# Side chains at a designed interface with a PadR-family protein

A histidine projects from a helix near the N-terminus of the target, a transcription regulator PadR N-terminal domain-containing protein from Gemmatimonadota. Its ring can both stack against side chains and form hydrogen bonds, and a 71-residue helical minibinder was modelled against the surface around it.

Target sequence: MSPVRLTHATALILQALASGSRHGFQIMDVTGLASGTVYPVLRRLEREKAVASEWEDEDAAHEAGRRRRRIYGLTPSGQLLAEQARQRLAATQRVLAGGALGSMGPNGGRGG

Starting binder: SVERLRRMVSFLQFILQLYVVSIAEALIEDTPGSRRRVRRLRRQYRRALRKYRRVVRELRRAERREHHHHH

This is the structural model for those sequences.
Amino acid sequence: MSPVRLTHATALILQALASGSRHGFQIMDVTGLASGTVYPVLRRLEREKAVASEWEDEDAAHEAGRRRRRIYGLTPSGQLLAEQARQRLAATQRVLAGGALGSMGPNGGRGG
Amino acid sequence: SVERLRRMVSFLQFILQLYVVSIAEALIEDTPGSRRRVRRLRRQYRRALRKYRRVVRELRRAERREHHHHH
């Protein structure tokens, strides 16, 4: 059993939350992921305690003329997972830079 | 607002880099499922790229307005 399974979509969603996105719409907008991907991942991350959610502030929703929405945030463990995802991507970039396919070179930039 | 746009551009550049890495990984691995995944990743990448381009345009307009009025 792997300690963490980090799919592409999961990594993007973690990064969006780490950067301040709070709603599914914001996550979709900045990541390019569709709702059918974003919400199942958020549910899984919440079950795994990497994400917590609460209802949007009533005044904010009212000011926008909307019903309240779920606001998502990283828990302390989710913040660690987001950092781990960044580190894994950096390592992958280095391997790809070291001589892999030409999709820009190896996964970790030029070094490597 | 210019500051906020700059942060958004930097973040979107990072998002695009994540897509490039994931597409490269899928291209290196050539399982039957990886071609379908590459097509999905490319569609998602194009959406993220469109957002990036819009934000870059907004930033450049905001910077021009600041420079024009200031200098």
């Amino acid at each position: 059993m792997s300690p963490v399974r980090l799919t592409h979509a999961t990594a993007l969603i973690l990064q969006a939350l780490a950067s301040g996105s709070r709603h599914g719409f914001q996550i979709m907008d900045v990541t390019g992921l569709a709702s059918g991907t974003v919400y199942p991942v958020l549910r899984r991350l919440e079950r795994e305690k990497a994400v917590a959610s609460e209802w949007e502030d009533e005044d904010a929703a009212h000011e926008a003329g909307r019903r309240r929405r779920r606001i998502y945030g990283l828990t302390p463990s989710g913040q660690l997972l987001a950092e781990q995802a960044r580190q894994r991507l950096a390592a992958t970039q280095r391997v790809l830079a070291g001589g892999a396919l030409g999709s820009m070179g190896p996964n970790g930039g030029r070094g490597g | 607002s210019v500051e906020r746009l700059r942060r958004m551009v930097s973040f979107l550049q990072f998002i695009l880099q994540l897509y490039v890495v994931s597409i490269a990984e899928a291209l290196i691995e050539d399982t039957p499922g990886s071609r379908r995944r590459v097509r999905r990743l490319r569609r998602q990448y194009r959406r993220a790229l469109r957002k990036y381009r819009r934000v870059v345009r907004e930033l450049r307009r905001a910077e021009r307005r600041e420079h024009h009025h200031h200098h």

All structures and binding outcomes here were predicted by computation, with no affinity measurements behind them.

The binder's first helix lay across the target's His8, Leu12, Gln15 and Val30 and reached the helix carrying Leu89. Its second helix ran past His8 and along the target stretch from Asp29 to Leu33. Each mutant was made from, and compared with, the current lead, initially the starting binder.

## Around the target's His8 and Gly32

The first mutant combined Phe11→Tyr with Tyr19→Gly, and computed binding went down sharply. In the binder's first helix, Phe11 had rested against the target's Gln15, Ala16, Ser19 and Val30, while Tyr19 had touched His8 and Leu12 and hydrogen-bonded to the backbone of Thr31. The mutant could not be placed reliably on the target. Glycine removes a side chain and tends to weaken a helix, and tyrosine adds a hydroxyl that needs a partner, so either swap could have contributed.

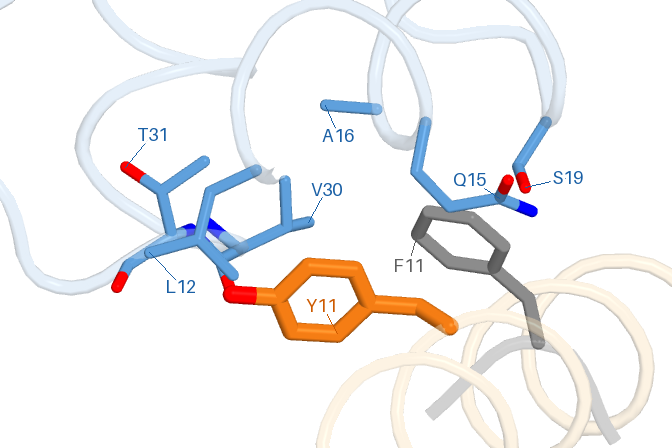
Phe11→Tyr, with the old side chain gray, the new one orange and target residues, including Gln15, Ala16, Ser19 and Val30, blue. Only one of the repeated predictions is pictured each time, with dashes for its possible hydrogen bonds; the discussion ignores those that don't recur across predictions.

Arg47→His with Ala48→Gly, in the second helix, was predicted to be strongly deleterious. Arg47 had lain against the target's Gly32 and hydrogen-bonded to its backbone, whereas Ala48 only grazed Val30, Thr31 and Gly32. No dependable binding arrangement emerged. Histidine's shorter reach and glycine's flexibility were both plausible causes, but were not tested separately.

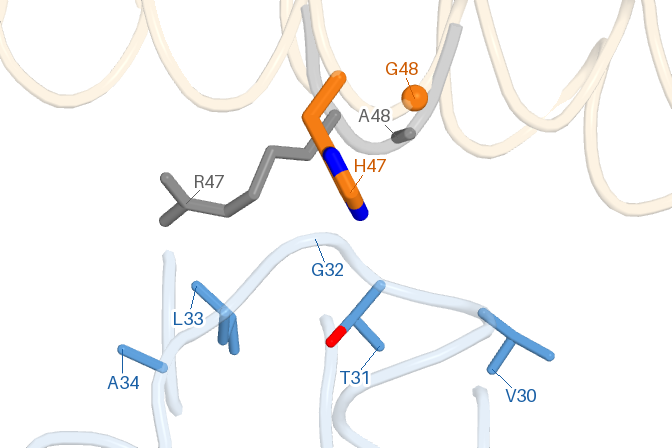
Arg47→His and Ala48→Gly, overlaid on the earlier design's pose, near the target's Val30, Thr31 and Gly32.

With Leu41→Asn, predicted binding was greatly reduced. This second-helix leucine had sat against the target's His8, and without it the position of the binder became uncertain. Asparagine is similar in size but polar, which suggested that the histidine was better served by a hydrocarbon neighbour here.

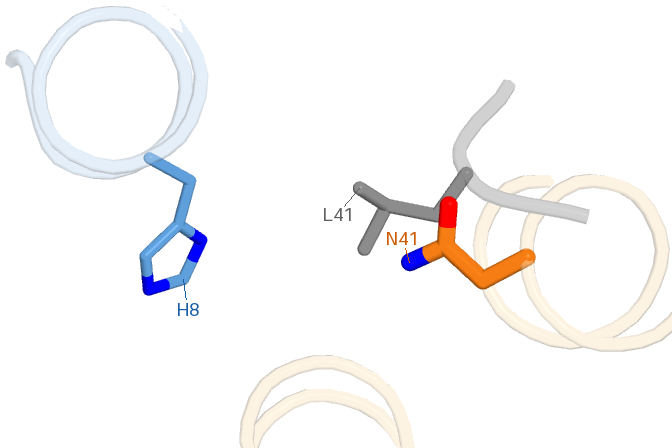
Leu41→Asn beside the target's His8.

Ser22→Gln also brought a steep fall in computed binding. From the first helix, Ser22 had both touched and hydrogen-bonded to the target's His8; the mutant gave no trustworthy complex. Glutamine can form hydrogen bonds too, but its longer side chain probably could not do so in the space that suited serine.

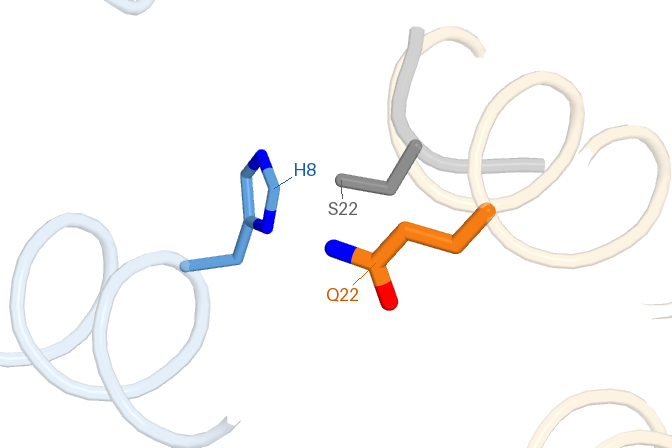
Ser22→Gln beside the target's His8.

## The target's Val30 patch and its surroundings

Phe11→Arg was predicted to be highly deleterious. The binder's phenyl ring had covered the target's Ala16 and Val30 along with Gln15 and Ser19, and with arginine no convincing fit was found. This uncharged patch presumably offered little compensation for pulling a charged group out of water.

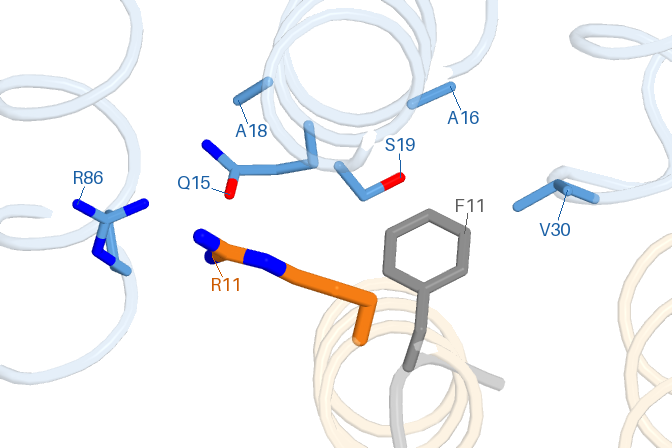
Phe11→Arg among the target's Gln15, Ala16, Ser19 and Val30.

Computed binding went down with Lys51→Asn. Lys51, on the second helix, had lain against the target's Asp29 and formed a salt bridge with it. Asparagine made only a hydrogen bond to that residue's backbone, apparently a poor replacement for lysine's particular combination of reach, shape and charge.

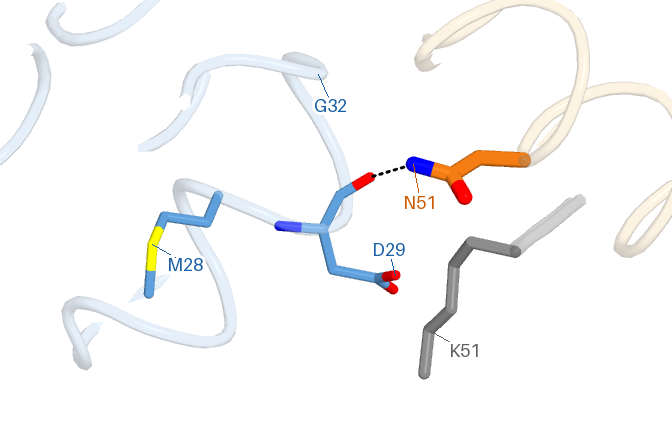
Lys51→Asn near the target's Met28, Asp29 and Gly32.

The Tyr19→Leu mutant lost much of its predicted binding, and its placement became unreliable. Leucine stayed hydrophobic, but had neither the ring that had met the target's His8 and Leu12 nor the hydroxyl to reach the Thr31 backbone. Hydrophobicity alone seemed insufficient at this position.

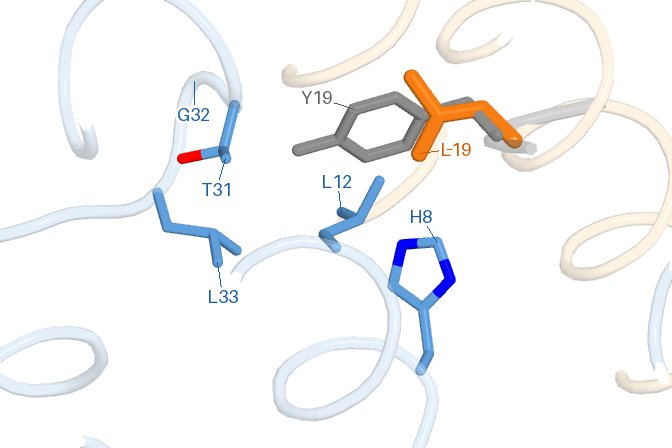
Tyr19→Leu near the target's His8, Leu12 and Thr31.

Gln44→Glu was predicted to be beneficial. This second-helix position touched the target's Gly32 and Leu33 both before and after the swap, while the binder's Gln17, on the other helix, gained a contact with the target's Gln93. Glutamate kept glutamine's shape and added a negative charge, which may have steadied an arginine-rich helix, but the local contacts did not explain the gain. This mutant became the current lead.

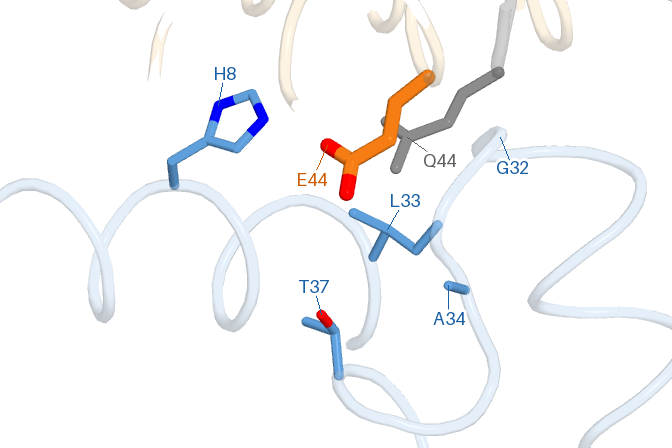
Gln44→Glu near the target's Gly32 and Leu33.

Predicted binding was severely reduced by Tyr19→Glu, and no credible complex remained. Glutamate lacked the ring that had lain against the target's His8 and Leu12, and could not ordinarily donate a hydrogen bond to the Thr31 backbone. Taken with the leucine result, this suggested that the site favoured an aromatic ring with a polar tip.

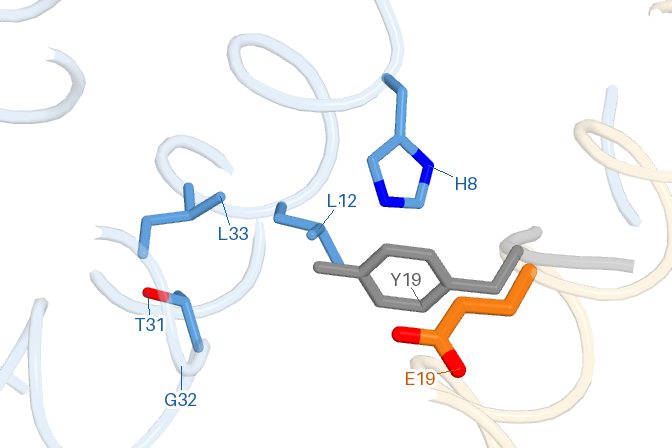
Tyr19→Glu near the target's His8, Leu12 and Thr31.

Pairing Phe11→Val with Tyr19→Glu sent computed binding far below that of the current lead. With no reliable placement, neither the contacts around the target's Val30 nor those at His8 could be confirmed. Tyr19→Glu had done as much alone, so the mutant showed only that valine did not rescue it.

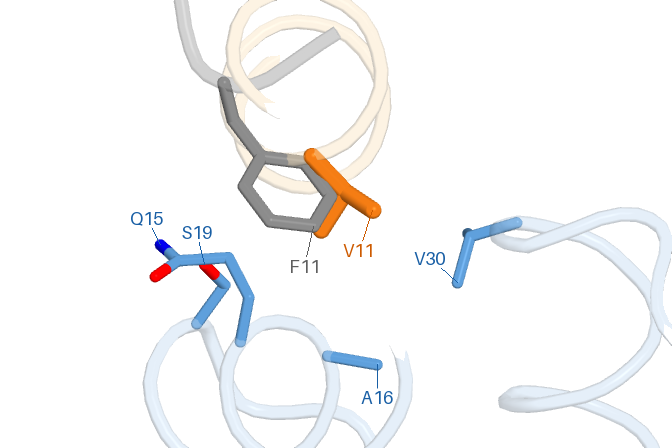
Phe11→Val among the target's Gln15, Ala16, Ser19 and Val30.

For Lys51→Arg, the prediction was a large loss of binding. Yet arginine kept both the close contact and the salt bridge with the target's Asp29, so the contacts did not account for the result. Its broad guanidinium group may have fitted less well than lysine's compact tip; positive charge alone was evidently not enough.

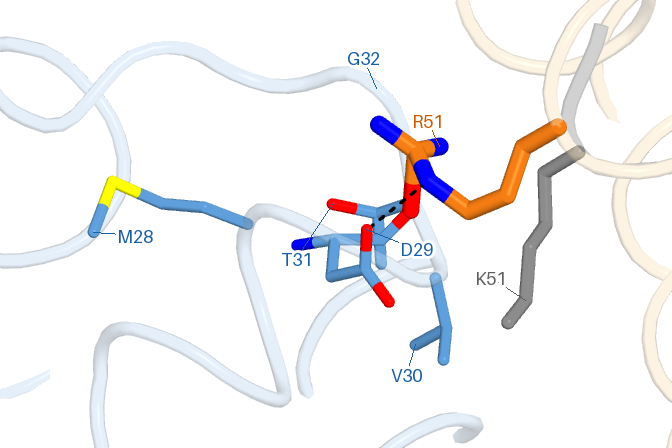
Lys51→Arg near the target's Asp29 and Gly32.

## Along the binder's first helix

Computed binding dropped steeply with Glu25→Trp. The binder's Glu25 had made no persistent contact with the target, and tryptophan merely brushed Thr92, Val95 and Arg110. Meanwhile, the binder's Gln17 lost touch with the target's Gln93. A large ring that found little to bury itself against may have disturbed the fit, though removing the charge could also have mattered.

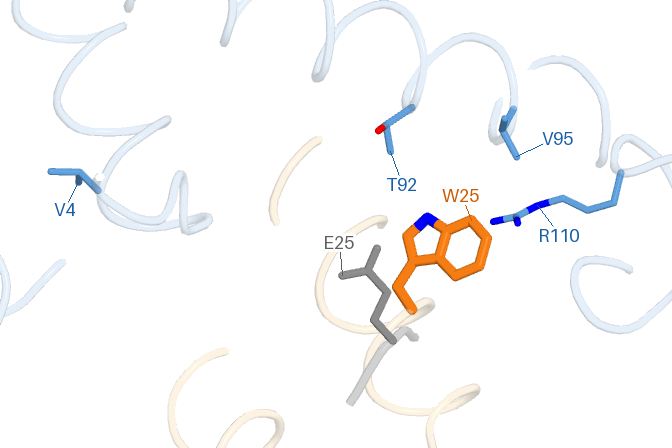
Glu25→Trp near the target's Thr92, Val95 and Arg110.

With Phe11→Leu and Ala24→Ile together, predicted binding was improved. The binder's Leu11 kept phenylalanine's target partners, Gln15, Ala16, Ser19 and Val30, and the binder's Ile15 gained a contact with Val30. Position 24 had no lasting target contact as either residue. A smaller hydrophobic side chain at position 11 may have let the helix settle closer, but neither swap was tested alone. Both were carried into the new current lead.

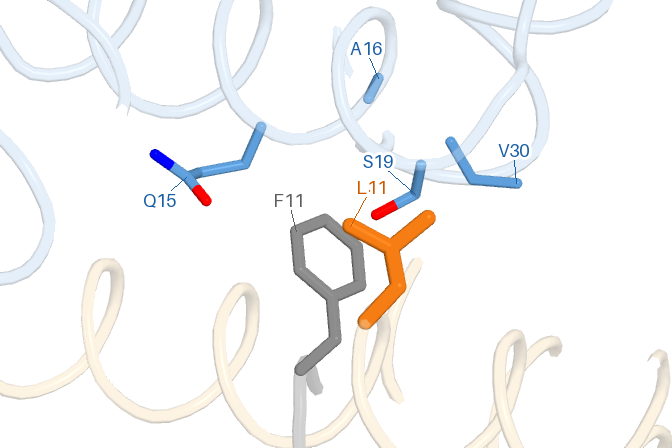
Phe11→Leu among the target's Gln15, Ala16, Ser19 and Val30.

Ser10→Ala was predicted to be essentially neutral. Neither side chain engaged the target steadily, and alanine's greater preference for helices brought no evident advantage. The current lead kept its serine.

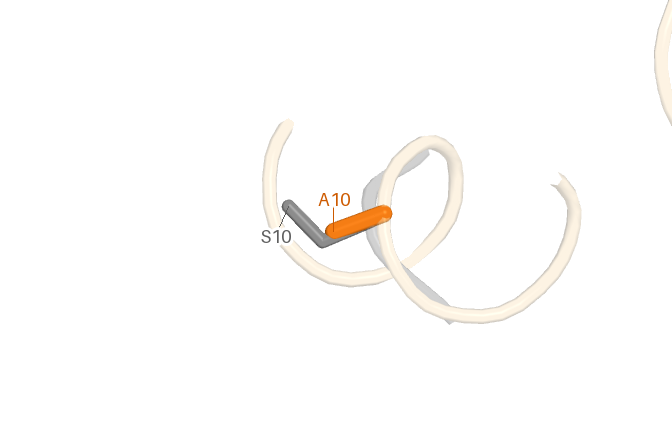
Ser10→Ala, with no target residue near enough to be drawn.

## Facing the target's Leu12, Val30 and Gln93

Computed binding went up with Ile15→Val. The binder's isoleucine had touched the target's Leu12, Val30 and Thr31; valine, shorter by a methylene group, kept Leu12 and Thr31. The binder's Leu18 also lost its contact with the target's Ala11, and Glu44 its contact with Leu33. These losses did not explain the gain, although a compact hydrophobic residue may simply have fitted more comfortably. The mutant took over as the current lead.

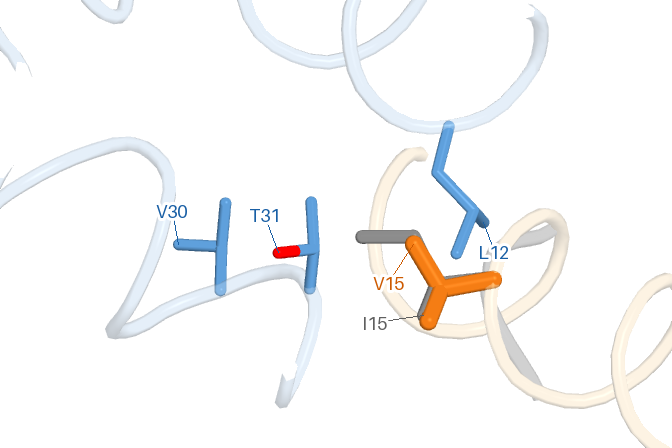
Ile15→Val near the target's Leu12, Val30 and Thr31.

The Val15→Thr swap was predicted to be deleterious. Threonine kept the contacts with the target's Leu12 and Thr31 and added a hydrogen bond to the Val30 backbone, while the binder's Phe14 picked up the target's Leu12. Because threonine and valine have nearly the same shape, polarity was the likely problem: a new hydrogen bond need not repay the cost of burying a hydroxyl.

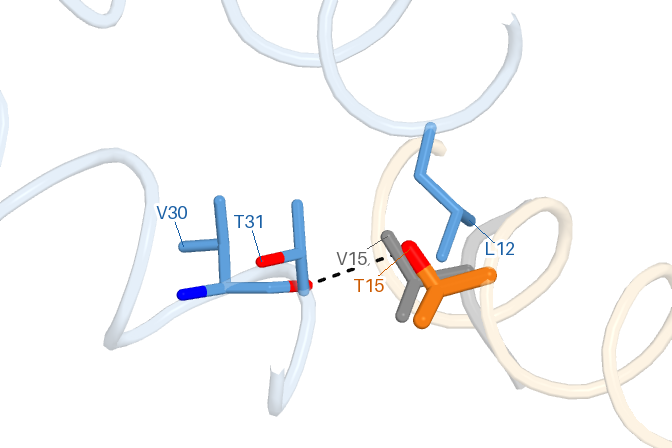
Val15→Thr near the target's Leu12, Val30 and Thr31.

Swapping Leu11→Ala and Leu12→Ala in the binder greatly reduced predicted binding. Both leucines had covered the target's Val30, with Leu11 also reaching Gln15, Ala16 and Ser19. Afterwards, position 11 only skimmed Ser19 and position 12 made no regular contact, although the binder's Leu18 regained the target's Ala11. Lost hydrophobic coverage was the probable cause, but each leucine's share remained unknown.

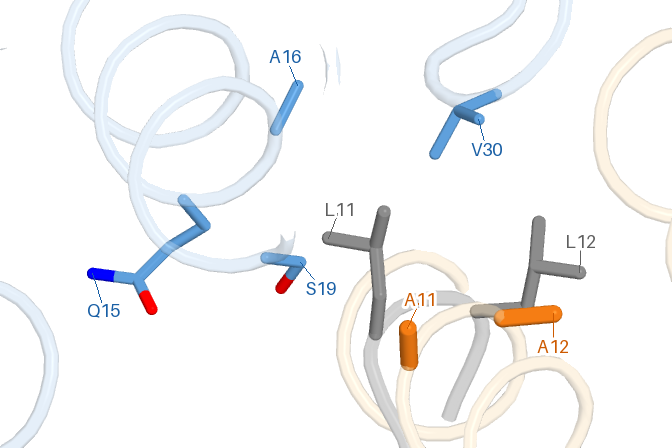
The binder's Leu11→Ala and Leu12→Ala near the target's Gln15, Ala16, Ser19 and Val30.

Val15→Trp with Gln17→Tyr was predicted to be very deleterious. The binder's Val15 had nestled against the target's Leu12 and Thr31, and Gln17 had touched Gln93; the mutant had no well-defined position on the target. Tryptophan was probably too large for a space suited to valine, although this pair alone could not separate the two effects.

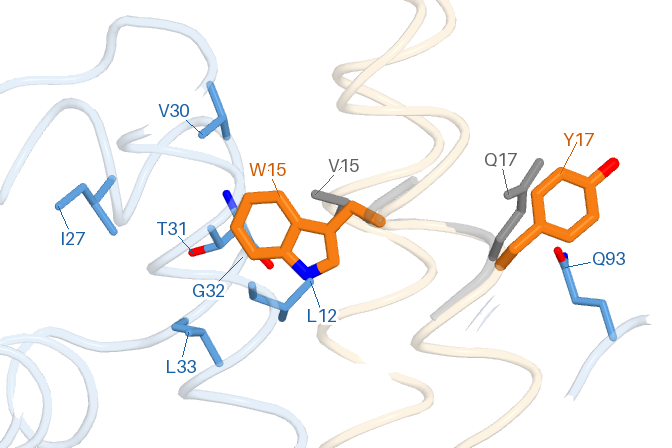
Val15→Trp and Gln17→Tyr, overlaid on the earlier design's pose, near the target's Leu12, Val30, Thr31 and Gln93.

On its own, Gln17→Tyr lowered computed binding substantially. Tyrosine still touched the target's Gln93, and the binder's Leu18 regained the target's Ala11, so the contacts offered no clear reason. The complex could still be placed, however, which suggested that Trp15 had added a disruption of its own in the previous mutant.

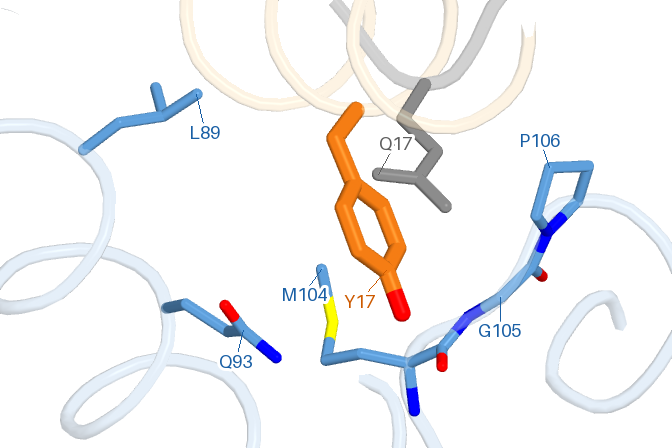
Gln17→Tyr near the target's Leu89 and Gln93.

## The interface as a whole

The best design overall carried Phe11→Leu, Ile15→Val, Ala24→Ile and Gln44→Glu. Its predicted binding was far better than that of the starting binder, and its interface was modelled with confidence.

Final binder: SVERLRRMVSLLQFVLQLYVVSIIEALIEDTPGSRRRVRRLRREYRRALRKYRRVVRELRRAERREHHHHH

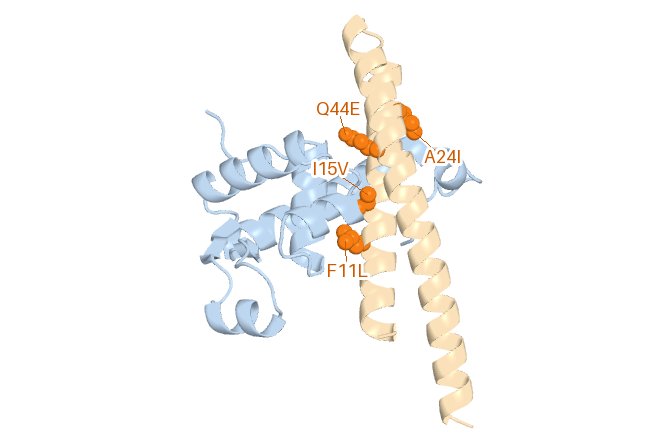
The whole final complex, with the target pale blue, the binder pale orange and the side chains that differ from the start as orange spheres.

Around the target's His8, the predictions favoured keeping the binder's Tyr19, Ser22 and Leu41: an aromatic ring that also hydrogen-bonded to the Thr31 backbone, a small hydrogen-bonding partner and a hydrophobic neighbour. Every replacement tried at these positions left the modelled complex uncertain.

Over the target's Leu12 and Val30, they favoured hydrophobic side chains of moderate size, with leucines at binder positions 11 and 12 and valine at 15. Arginine at 11, threonine at 15 and trimming both leucines to alanine were all disfavoured. The binder's Phe14, Leu18 and Val21 extended this hydrophobic face from the target's His8 and Leu12 to Leu89 and Thr92, but were never swapped.

Along the target's Asp29 to Gly32, the predictions preferred glutamate at binder position 44 and specifically lysine at 51. Arg47 supplied a backbone hydrogen bond, though it was never tested alone. At the edge near the target's Thr92 and Gln93, they argued against tyrosine at 17 and tryptophan at 25. Overall, the predictions favoured a closely fitted hydrophobic centre with well-placed polar partners around it, and extra bulk or an extra hydrogen bond was no guarantee of improvement.